Designing an antibody Fv against janus-B

The binder covered a highly charged surface of sex-regulated protein janus-B (janB) from Drosophila pseudoobscura pseudoobscura, made of lysine-rich strands with adjoining loops and a few helical residues. All structures and outcomes here were computed, not measured, and real binding may differ.

The target sequence: MKILNCFSLIGQCAKPILRTYTSPAADLLKLPRVDIKEGKLRYLLLSVYIHGETKHARTVVRGWNTDSHDDIYYKNVRAMEKLGLCTKCLGGGKMDNDESARKIKIHGSCKTFGAANHHKTKEILLSSSKYKNFNITVKK

The starting Fv: VH: EVQLVESGGGLVKPGGSLRLSCAASGFTFSDYTMSWVRQTPEKRLEWVAYISYGGSYTYFPDSVQGRFTISRDNAKNSLYLQMNSLRAEDTAVYYCAREEWGDWEGFDYWGQGTTVTVSS VL: DIVMTQTPLSLSVTPGQPASISCKSSQSLLDSDGKTYLNWYLQKPGQSPQLLIYEVSNRFSGVPDRFSGSGSGTDFTLKISRVEAEDVGVYYCMQGTHFPWTFGGGTKVEIK

Structure prediction before any mutation:
Amino acid sequence: MKILNCFSLIGQCAKPILRTYTSPAADLLKLPRVDIKEGKLRYLLLSVYIHGETKHARTVVRGWNTDSHDDIYYKNVRAMEKLGLCTKCLGGGKMDNDESARKIKIHGSCKTFGAANHHKTKEILLSSSKYKNFNITVKK
Amino acid sequence: EVQLVESGGGLVKPGGSLRLSCAASGFTFSDYTMSWVRQTPEKRLEWVAYISYGGSYTYFPDSVQGRFTISRDNAKNSLYLQMNSLRAEDTAVYYCAREEWGDWEGFDYWGQGTTVTVSS
Amino acid sequence: DIVMTQTPLSLSVTPGQPASISCKSSQSLLDSDGKTYLNWYLQKPGQSPQLLIYEVSNRFSGVPDRFSGSGSGTDFTLKISRVEAEDVGVYYCMQGTHFPWTFGGGTKVEIK
């Protein structure tokens, strides 16, 4: 909480703002299961969990229009570490996400982490409110 | 079988505009991403525009970014290239090209081409 | 942009003899998915380009087995084991790994 001390003796304008407490468990539950861009994407399937507590892992889909799967991985690792969370890559691939056509095509692999289970990725996308009515196909 | 037929080429003055069309048949047009590729008088090939199968996203090289737009009408099996602020270096034969559905990143079928000449 | 350099610019081949065309890229064409998106096209006189080889070495449907592709990283080769009269035209390599997609300058193949 970075606003704990907004209270001032000279220019007091408001009550002290209560600091919002967050924990790794709460932050894990708040993670979007799906965070993908529109376009021709590389994607990773990631397992995110509290250090030492793999039984509460959350599987998430992350897709970004970048030249390398490694860029996606390291960005997500850094973001999760700030929340006290560990990340394990379950593989990757590519997507063509055309939101106006409500179509996603999933295929391919990642050299570093191998191919993701694209059918699991499809399940996760269809469970989300944004993509539940999309025509999602897996090639391979 | 697969056919792509371009039209709309012609002579235009620098700074002018031209709209190219490509009529597709022999395949389910809405299942494929499409591109325009041009061939200069020096016989160089240049990719100039890409459109997703629903039209949601497009890509362009810097040489035409902001001057060309690409669109499609899946109900009419038609692809379009709107070319604005034309320059002499845009003189070329323009092909529409189909990308193979999947993962190999290239063009499996090309039209016959339509000629655009930009000259005073 | 990735520069694709083809050599030679032209070649004349006696029918039945082999031909070899080189394509070099200014950067590696190995994608982070483990594939290399290097394609070869043939443009016969008066025609539009047609696909010969995709992903370095895969022949497109209907392409004779006298055409073969090889290479990795930045160096690629198209070989024609026995050139026939119908093989005359301009050959282009193309990379699909990095936007913008770019083509080589072409290699003209003639029968002498």

HC and LC mark the binder's heavy and light chains, each numbered sequentially, and residues without either label belong to janB. At the start, CDR-H2 lay over Asp96, Asp98 and Ser100, CDR-H3 reached Lys40, Lys105 and Lys139, and CDR-L1 met Arg42, His69 and Lys94.

The first trial, HC Glu105Tyr/LC Tyr37Gln, ranked far worse than the start. HC Glu105 had formed a salt bridge with Lys40, while LC Tyr37 had only grazed Lys94. The mutant could not be placed reliably on the target. Losing an acid beside a lysine may have mattered, but so may the added bulk or the loss of the light-chain ring.

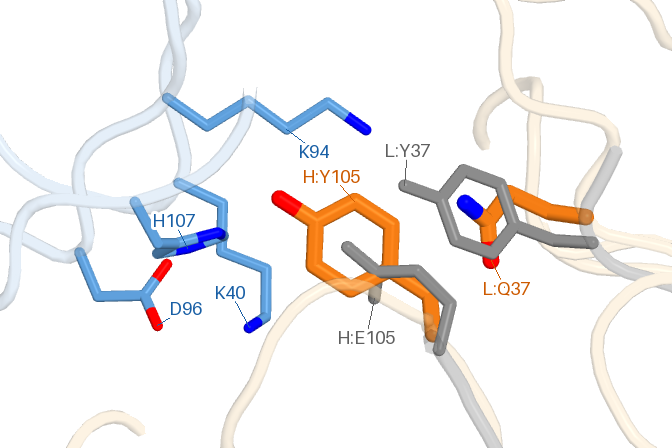
HC Glu105Tyr/LC Tyr37Gln near janB Lys40 and Lys94, with old side chains gray, new ones orange and target residues blue. Here and below, any dashes link polar atoms that lie close in one sampled model; a bond that most other predictions lack is treated as absent in the text.

HC Thr33Ser/LC Lys35Tyr was inferior to the start by the score. Neither original residue, in CDR-H1 and CDR-L1 respectively, had touched janB consistently, and the mutant's position was uncertain, so the contacts offered no explanation.

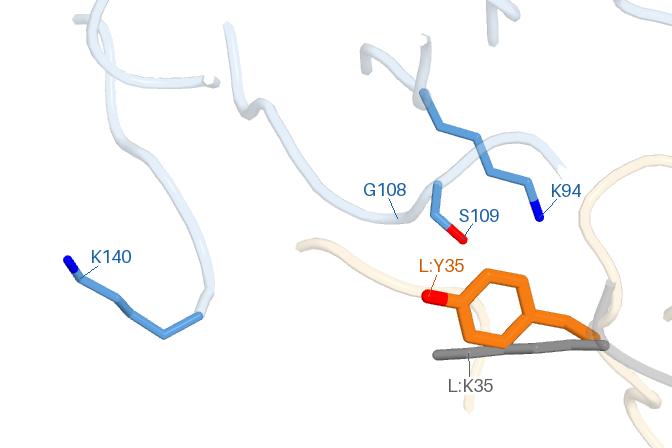
LC Lys35Tyr near janB Lys94, Ser109 and Lys140.

HC Trp101Glu/LC Asp33Trp was predicted to destabilize the starting complex severely. HC Trp101 had rested against Lys105 and Lys139, and LC Asp33 had paired with the charge of Lys94. No dependable binding mode emerged. The mutations removed both a broad ring suited to the aliphatic stems of lysines and an acid suited to their tips, and either loss could have been responsible.

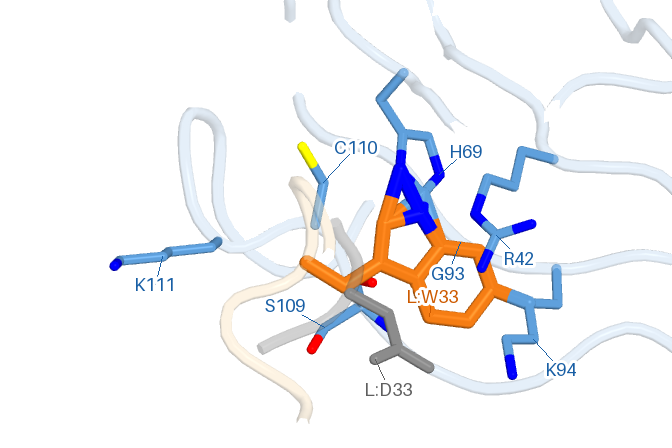
LC Asp33Trp near janB Arg42, Lys94 and Ser109.

HC Thr33Ser/Glu100Thr ranked far better than the start and became the best design so far. HC Glu100, in CDR-H3, had just brushed Lys139, and neither new residue made a lasting contact, while CDR-H2 lost some contact with Asp98 and Ser100. The interface did not account for the gain, which might have reflected loop conformation. Since HC Ser33 was acceptable here, LC Lys35Tyr became the likelier cause of the second trial's result.

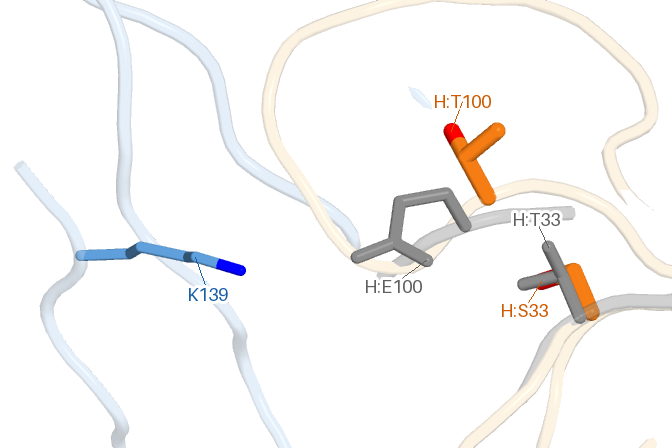
HC Thr33Ser/Glu100Thr with janB Lys139.

On this new background, HC Gly54His/HC Ser56Thr/LC Asp33Lys was predicted to be very harmful. The backbone of HC Gly54 had hydrogen-bonded to Asp98, and HC Ser56 had bonded to Glu38 and Asp98 while lying against Ser100. The mutant had no well-defined placement. Larger side chains may have crowded this close-fitting turn, and LC Lys33 put a positive charge where an acid had engaged Lys94.

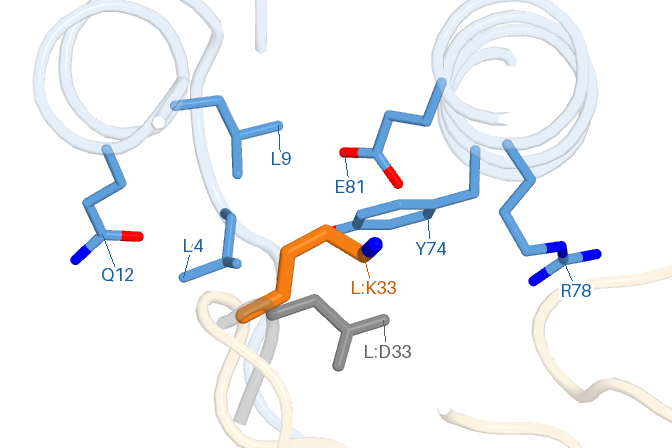
LC Asp33Lys, with the old binder overlaid on the new pose, near janB Gln12, Tyr74, Arg78 and Glu81.

HC Glu99Tyr/Thr100Glu/Gly106Ala, all in CDR-H3, was superior by the score and was carried forward. HC Tyr99 replaced a salt bridge to Lys40 with a hydrogen bond, the restored HC Glu100 now formed a salt bridge with Lys139, and HC Ala106 stayed off the target. HC Trp101 also extended its packing to Lys94 and Met95, and HC Tyr57 gained a hydrogen bond to Asp96. The loop seemed better seated, though no single mutation could be credited.

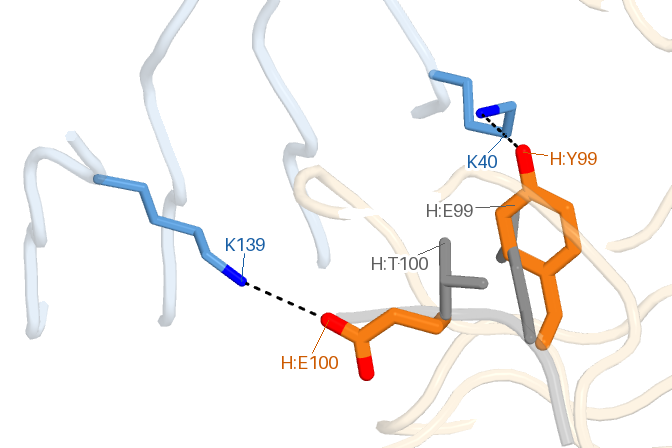
HC Glu99Tyr/Thr100Glu with janB Lys40 and Lys139.

HC Trp101Lys/LC Thr97Ser was expected to be a much weaker binder than the best design so far. The tryptophan had spanned Lys94 to Asp96, Lys105 to His107, and Lys139, whereas LC Thr97 had scarcely reached Arg42. The prediction gave no trustworthy complex. Exchanging that large ring for a positive charge among lysines was the more plausible cause.

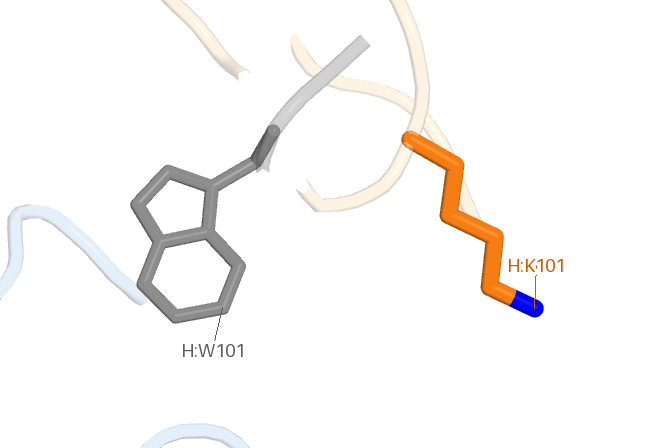
HC Trp101Lys, with the old binder overlaid on the new pose.

HC Tyr57Thr/LC Leu30Asp ranked worse and was dropped. The CDR-H2 tyrosine had covered Glu38, Gly39 and Lys40 and hydrogen-bonded to Asp96, but threonine reached only Gly39. In CDR-L1, leucine had leaned on Lys111, and aspartate made no persistent contact despite its complementary charge. Both positions apparently gave up useful packing.

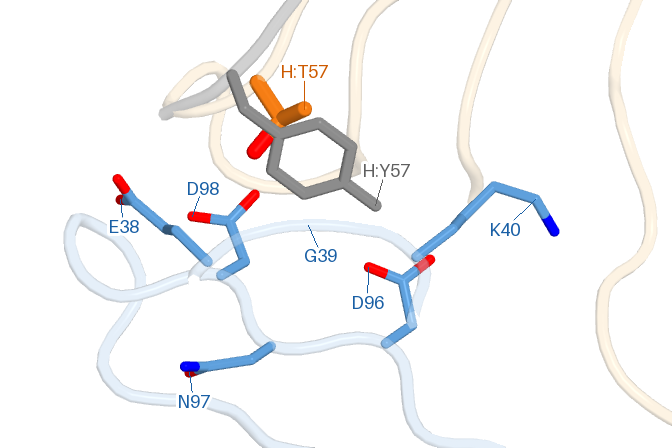
HC Tyr57Thr near janB Glu38, Gly39, Lys40 and Asp96.

HC Trp104Leu/Glu105Asp/Tyr109Ile ranked about level with the best design so far, which stayed in place. HC positions 104 and 109 had no regular contact before or after. The shorter HC Asp105 lost the salt bridge to Lys40 and only skimmed His107, while new backbone hydrogen bonds reached Ser100 and Lys139. That bridge therefore looked dispensable, at least in a design carrying HC Tyr99.

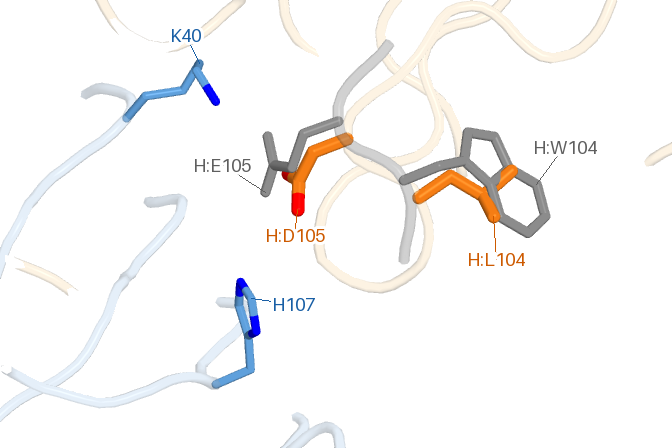
HC Trp104Leu/Glu105Asp with janB Lys40 and His107.

HC Trp104Tyr/Ala106Gly was predicted to be harmless but no help, and was not kept. Neither position engaged janB in either form. The salt bridge from HC Glu100 to Lys139 and some CDR-H2 packing disappeared without evident cost. The result also suggested that HC Ala106 had not been the main source of the earlier gain.

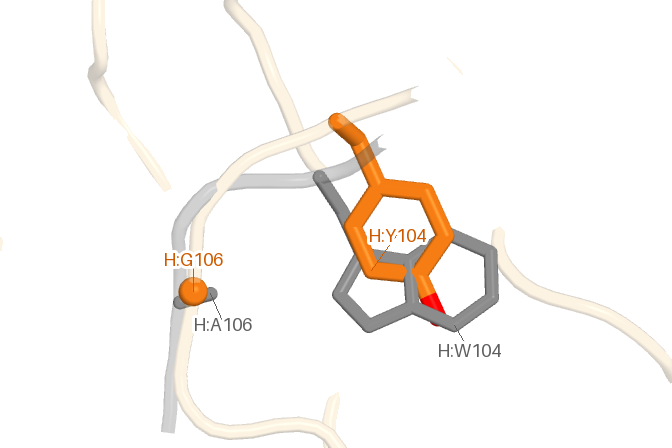
HC Trp104Tyr/Ala106Gly, with no target residue near enough to draw.

HC Asp103Glu/Trp104Leu was predicted to stabilize the complex and became the best design so far. The longer acid traded a glancing contact with Lys139 for one with His107, and the leucine stayed clear of janB. HC Tyr57 lost its packing against Glu38, and HC Glu100 its salt bridge, so the contacts left the gain unexplained. HC Leu104 had already appeared in a neutral trial, which pointed tentatively to HC Glu103.

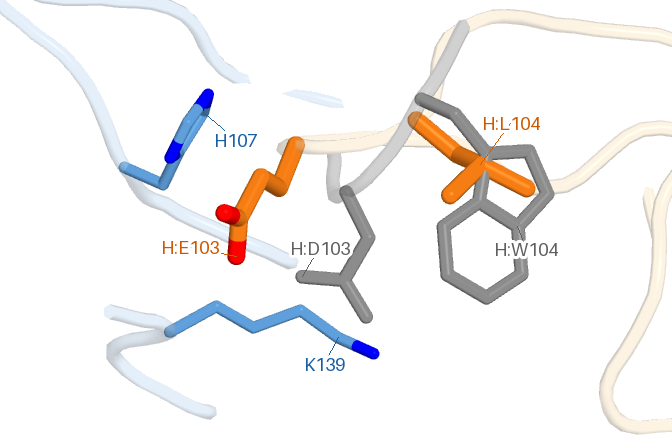
HC Asp103Glu/Trp104Leu with janB His107 and Lys139.

HC Glu100Tyr/Glu103Asp was inferior to that design by the score. Neither residue at HC position 100 held a stable contact, and HC Asp103 lay only at the fringe of His107 and Lys140. HC Trp101 slipped off Lys94, although its backbone gained a hydrogen bond to Lys139 and CDR-H2 added packing. These mixed changes gave no clear cause.

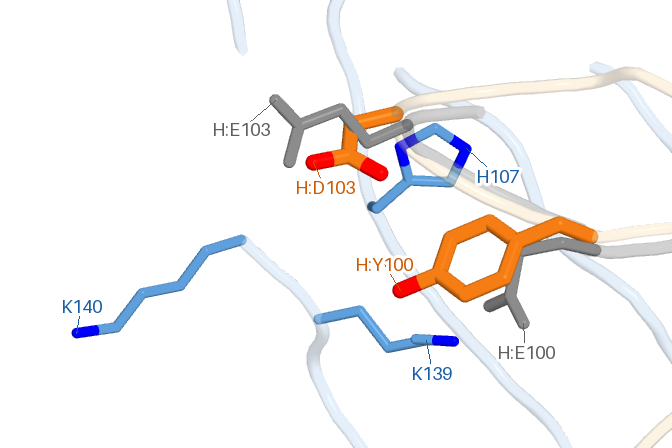
HC Glu100Tyr/Glu103Asp with janB His107, Lys139 and Lys140.

HC Ser35Asn/Glu103Asp also ranked worse. HC position 35, in CDR-H1, remained out of contact, and the shortened acid shifted its faint touch from His107 to Lys139. CDR-H2 rearranged its hydrogen bonds, and HC Asp31 lost its hold on Lys103 and Lys105. Both reversions to HC Asp103 had now fared poorly, supporting glutamate there, though each came with another mutation.

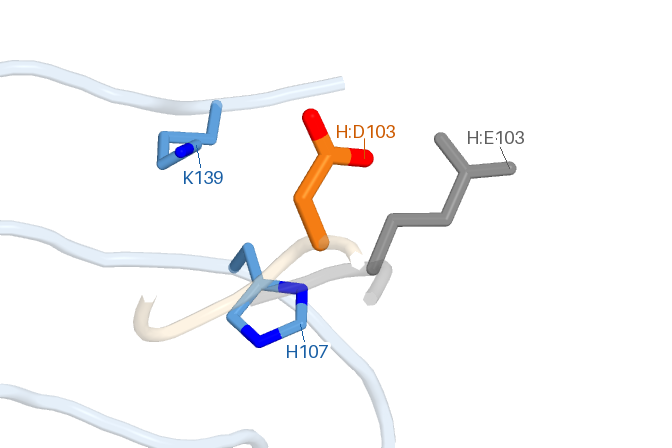
HC Glu103Asp with janB His107 and Lys139.

LC Gly96Ser/Thr97Glu, in CDR-L3, was expected to be a stronger binder and became the best design so far. Where threonine had hardly met Arg42, LC Glu97 formed a salt bridge with it, while LC Ser96 stayed off the target. HC Glu100 and HC Tyr57 recovered their contacts with Lys139 and Glu38, and CDR-L1 lost hydrogen bonds to Arg42 and Ser109. An acid long enough to reach the arginine was the likeliest explanation, although it was not tested alone.

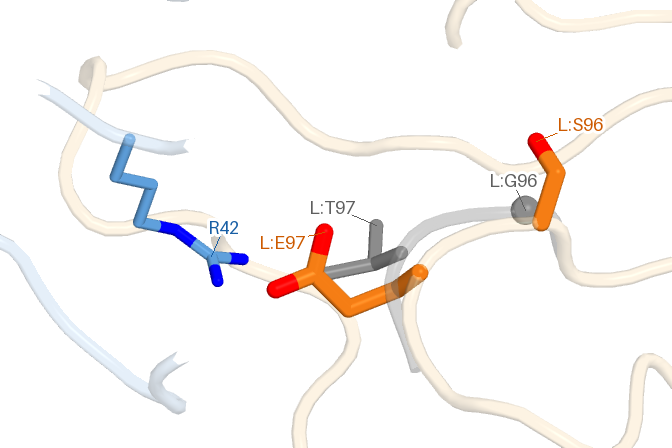
LC Gly96Ser/Thr97Glu with janB Arg42.

LC Asp31Trp/Ser32Met was predicted to destabilize the complex greatly. LC Asp31 had bridged the charges of Arg42 and Lys94, and LC Ser32 had nestled against Ser68 and His69, hydrogen-bonding to the histidine and, through its backbone, to Lys111. The mutant could not be positioned with confidence. Bulky hydrophobic side chains probably suited neither the space nor the polarity of this patch.

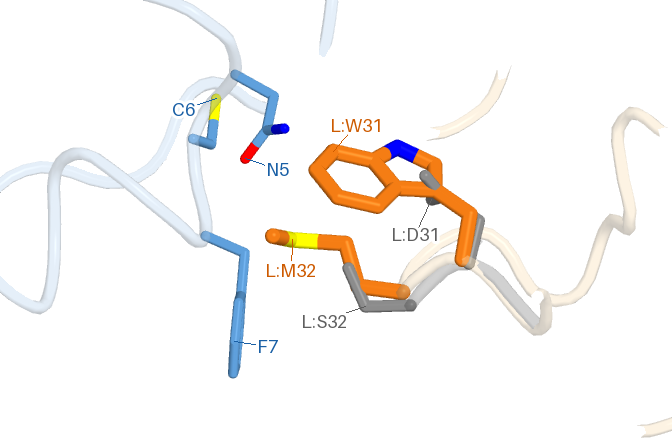
LC Asp31Trp/Ser32Met, with the old binder overlaid on the new pose, near janB Asn5, Cys6 and Phe7.

LC Lys35Arg/His98Arg/Phe99Tyr was roughly equal by the score to the best design so far and was not adopted. Both arginines reached janB where their predecessors had not. LC Arg35 grazed His107, and LC Arg98 formed a salt bridge with Asp67 but came close to Arg42, so repulsion may have offset attraction. LC Tyr99 lay against Lys40 as phenylalanine had.

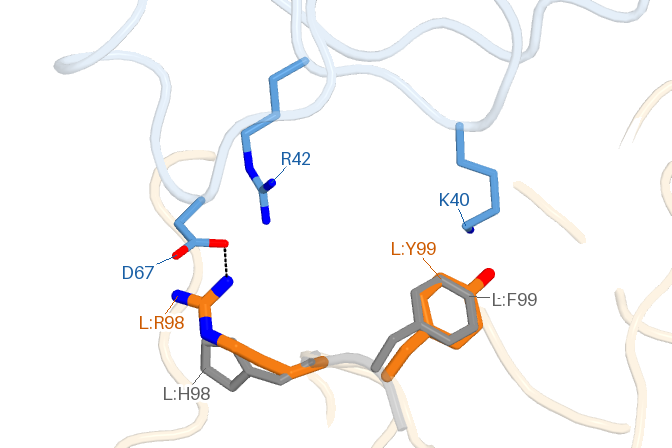
LC His98Arg/Phe99Tyr with janB Lys40, Arg42 and Asp67.

LC Lys35Arg/Phe99Tyr likewise ranked about the same as the best design so far, which was retained. LC Arg35 again brushed His107, LC Tyr99 kept only marginal contact with Lys40, and LC Tyr37 gained a hydrogen bond to Lys94. Comparison with the preceding trial isolated LC His98Arg and indicated that it brought no net benefit despite its salt bridge.

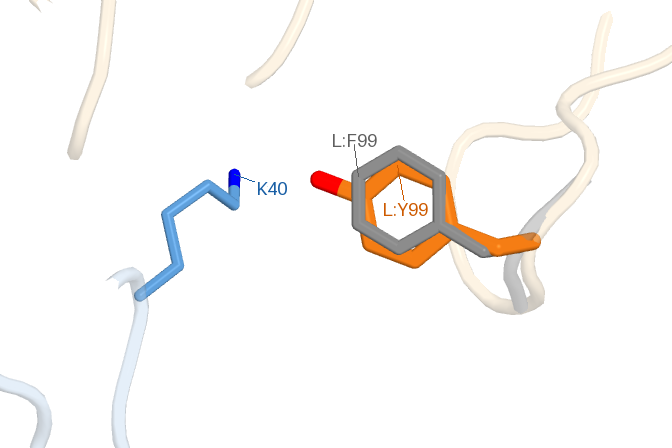
LC Phe99Tyr with janB Lys40.

The best design overall carried HC Thr33Ser/Glu99Tyr/Asp103Glu/Trp104Leu/Gly106Ala and LC Gly96Ser/Thr97Glu. It ranked far better than the start, and its interface was predicted with confidence.

Its sequence: VH: EVQLVESGGGLVKPGGSLRLSCAASGFTFSDYSMSWVRQTPEKRLEWVAYISYGGSYTYFPDSVQGRFTISRDNAKNSLYLQMNSLRAEDTAVYYCARYEWGELEAFDYWGQGTTVTVSS VL: DIVMTQTPLSLSVTPGQPASISCKSSQSLLDSDGKTYLNWYLQKPGQSPQLLIYEVSNRFSGVPDRFSGSGSGTDFTLKISRVEAEDVGVYYCMQSEHFPWTFGGGTKVEIK

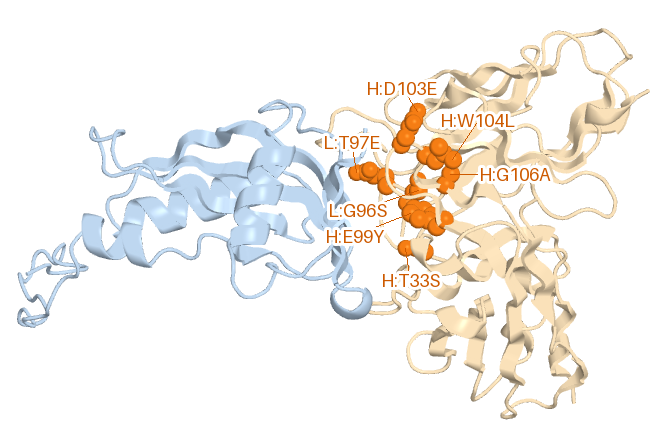
The whole final complex, with janB pale blue, the binder pale orange and side chains that differ from the start as orange spheres.

Taken together, the predictions favored a binder that met this surface with aromatic packing and well-placed acids. HC Trp101 lay across the strands bearing Lys94, Lys105 and Lys139, while HC Tyr53 and HC Tyr57 packed nearby and hydrogen-bonded to Asp96, and HC Tyr99 bonded to Lys40. LC Asp31, LC Asp33 and LC Glu97 answered the Arg42 and Lys94 patch, and HC Asp31 paired with Lys103. Small residues suited the close approaches, with HC Gly54 and HC Ser56 beside Asp98 and LC Ser32 beside His69. Glutamate seemed preferable to aspartate at HC position 103, for reasons the contacts did not reveal.

The predictions were more permissive at HC position 104 and about the salt bridges from HC Glu100 and HC Glu105, so a salt bridge alone was a poor guide to the outcome. They disfavored designs that put a charge in place of HC Trp101, placed bulky or basic residues at LC positions 31 to 33, enlarged the CDR-H2 turn, or removed the packing of HC Tyr57 and LC Leu30, as well as the combination HC Glu105Tyr/LC Tyr37Gln. Because mutations were made in groups, these preferences for individual residues remained inferences.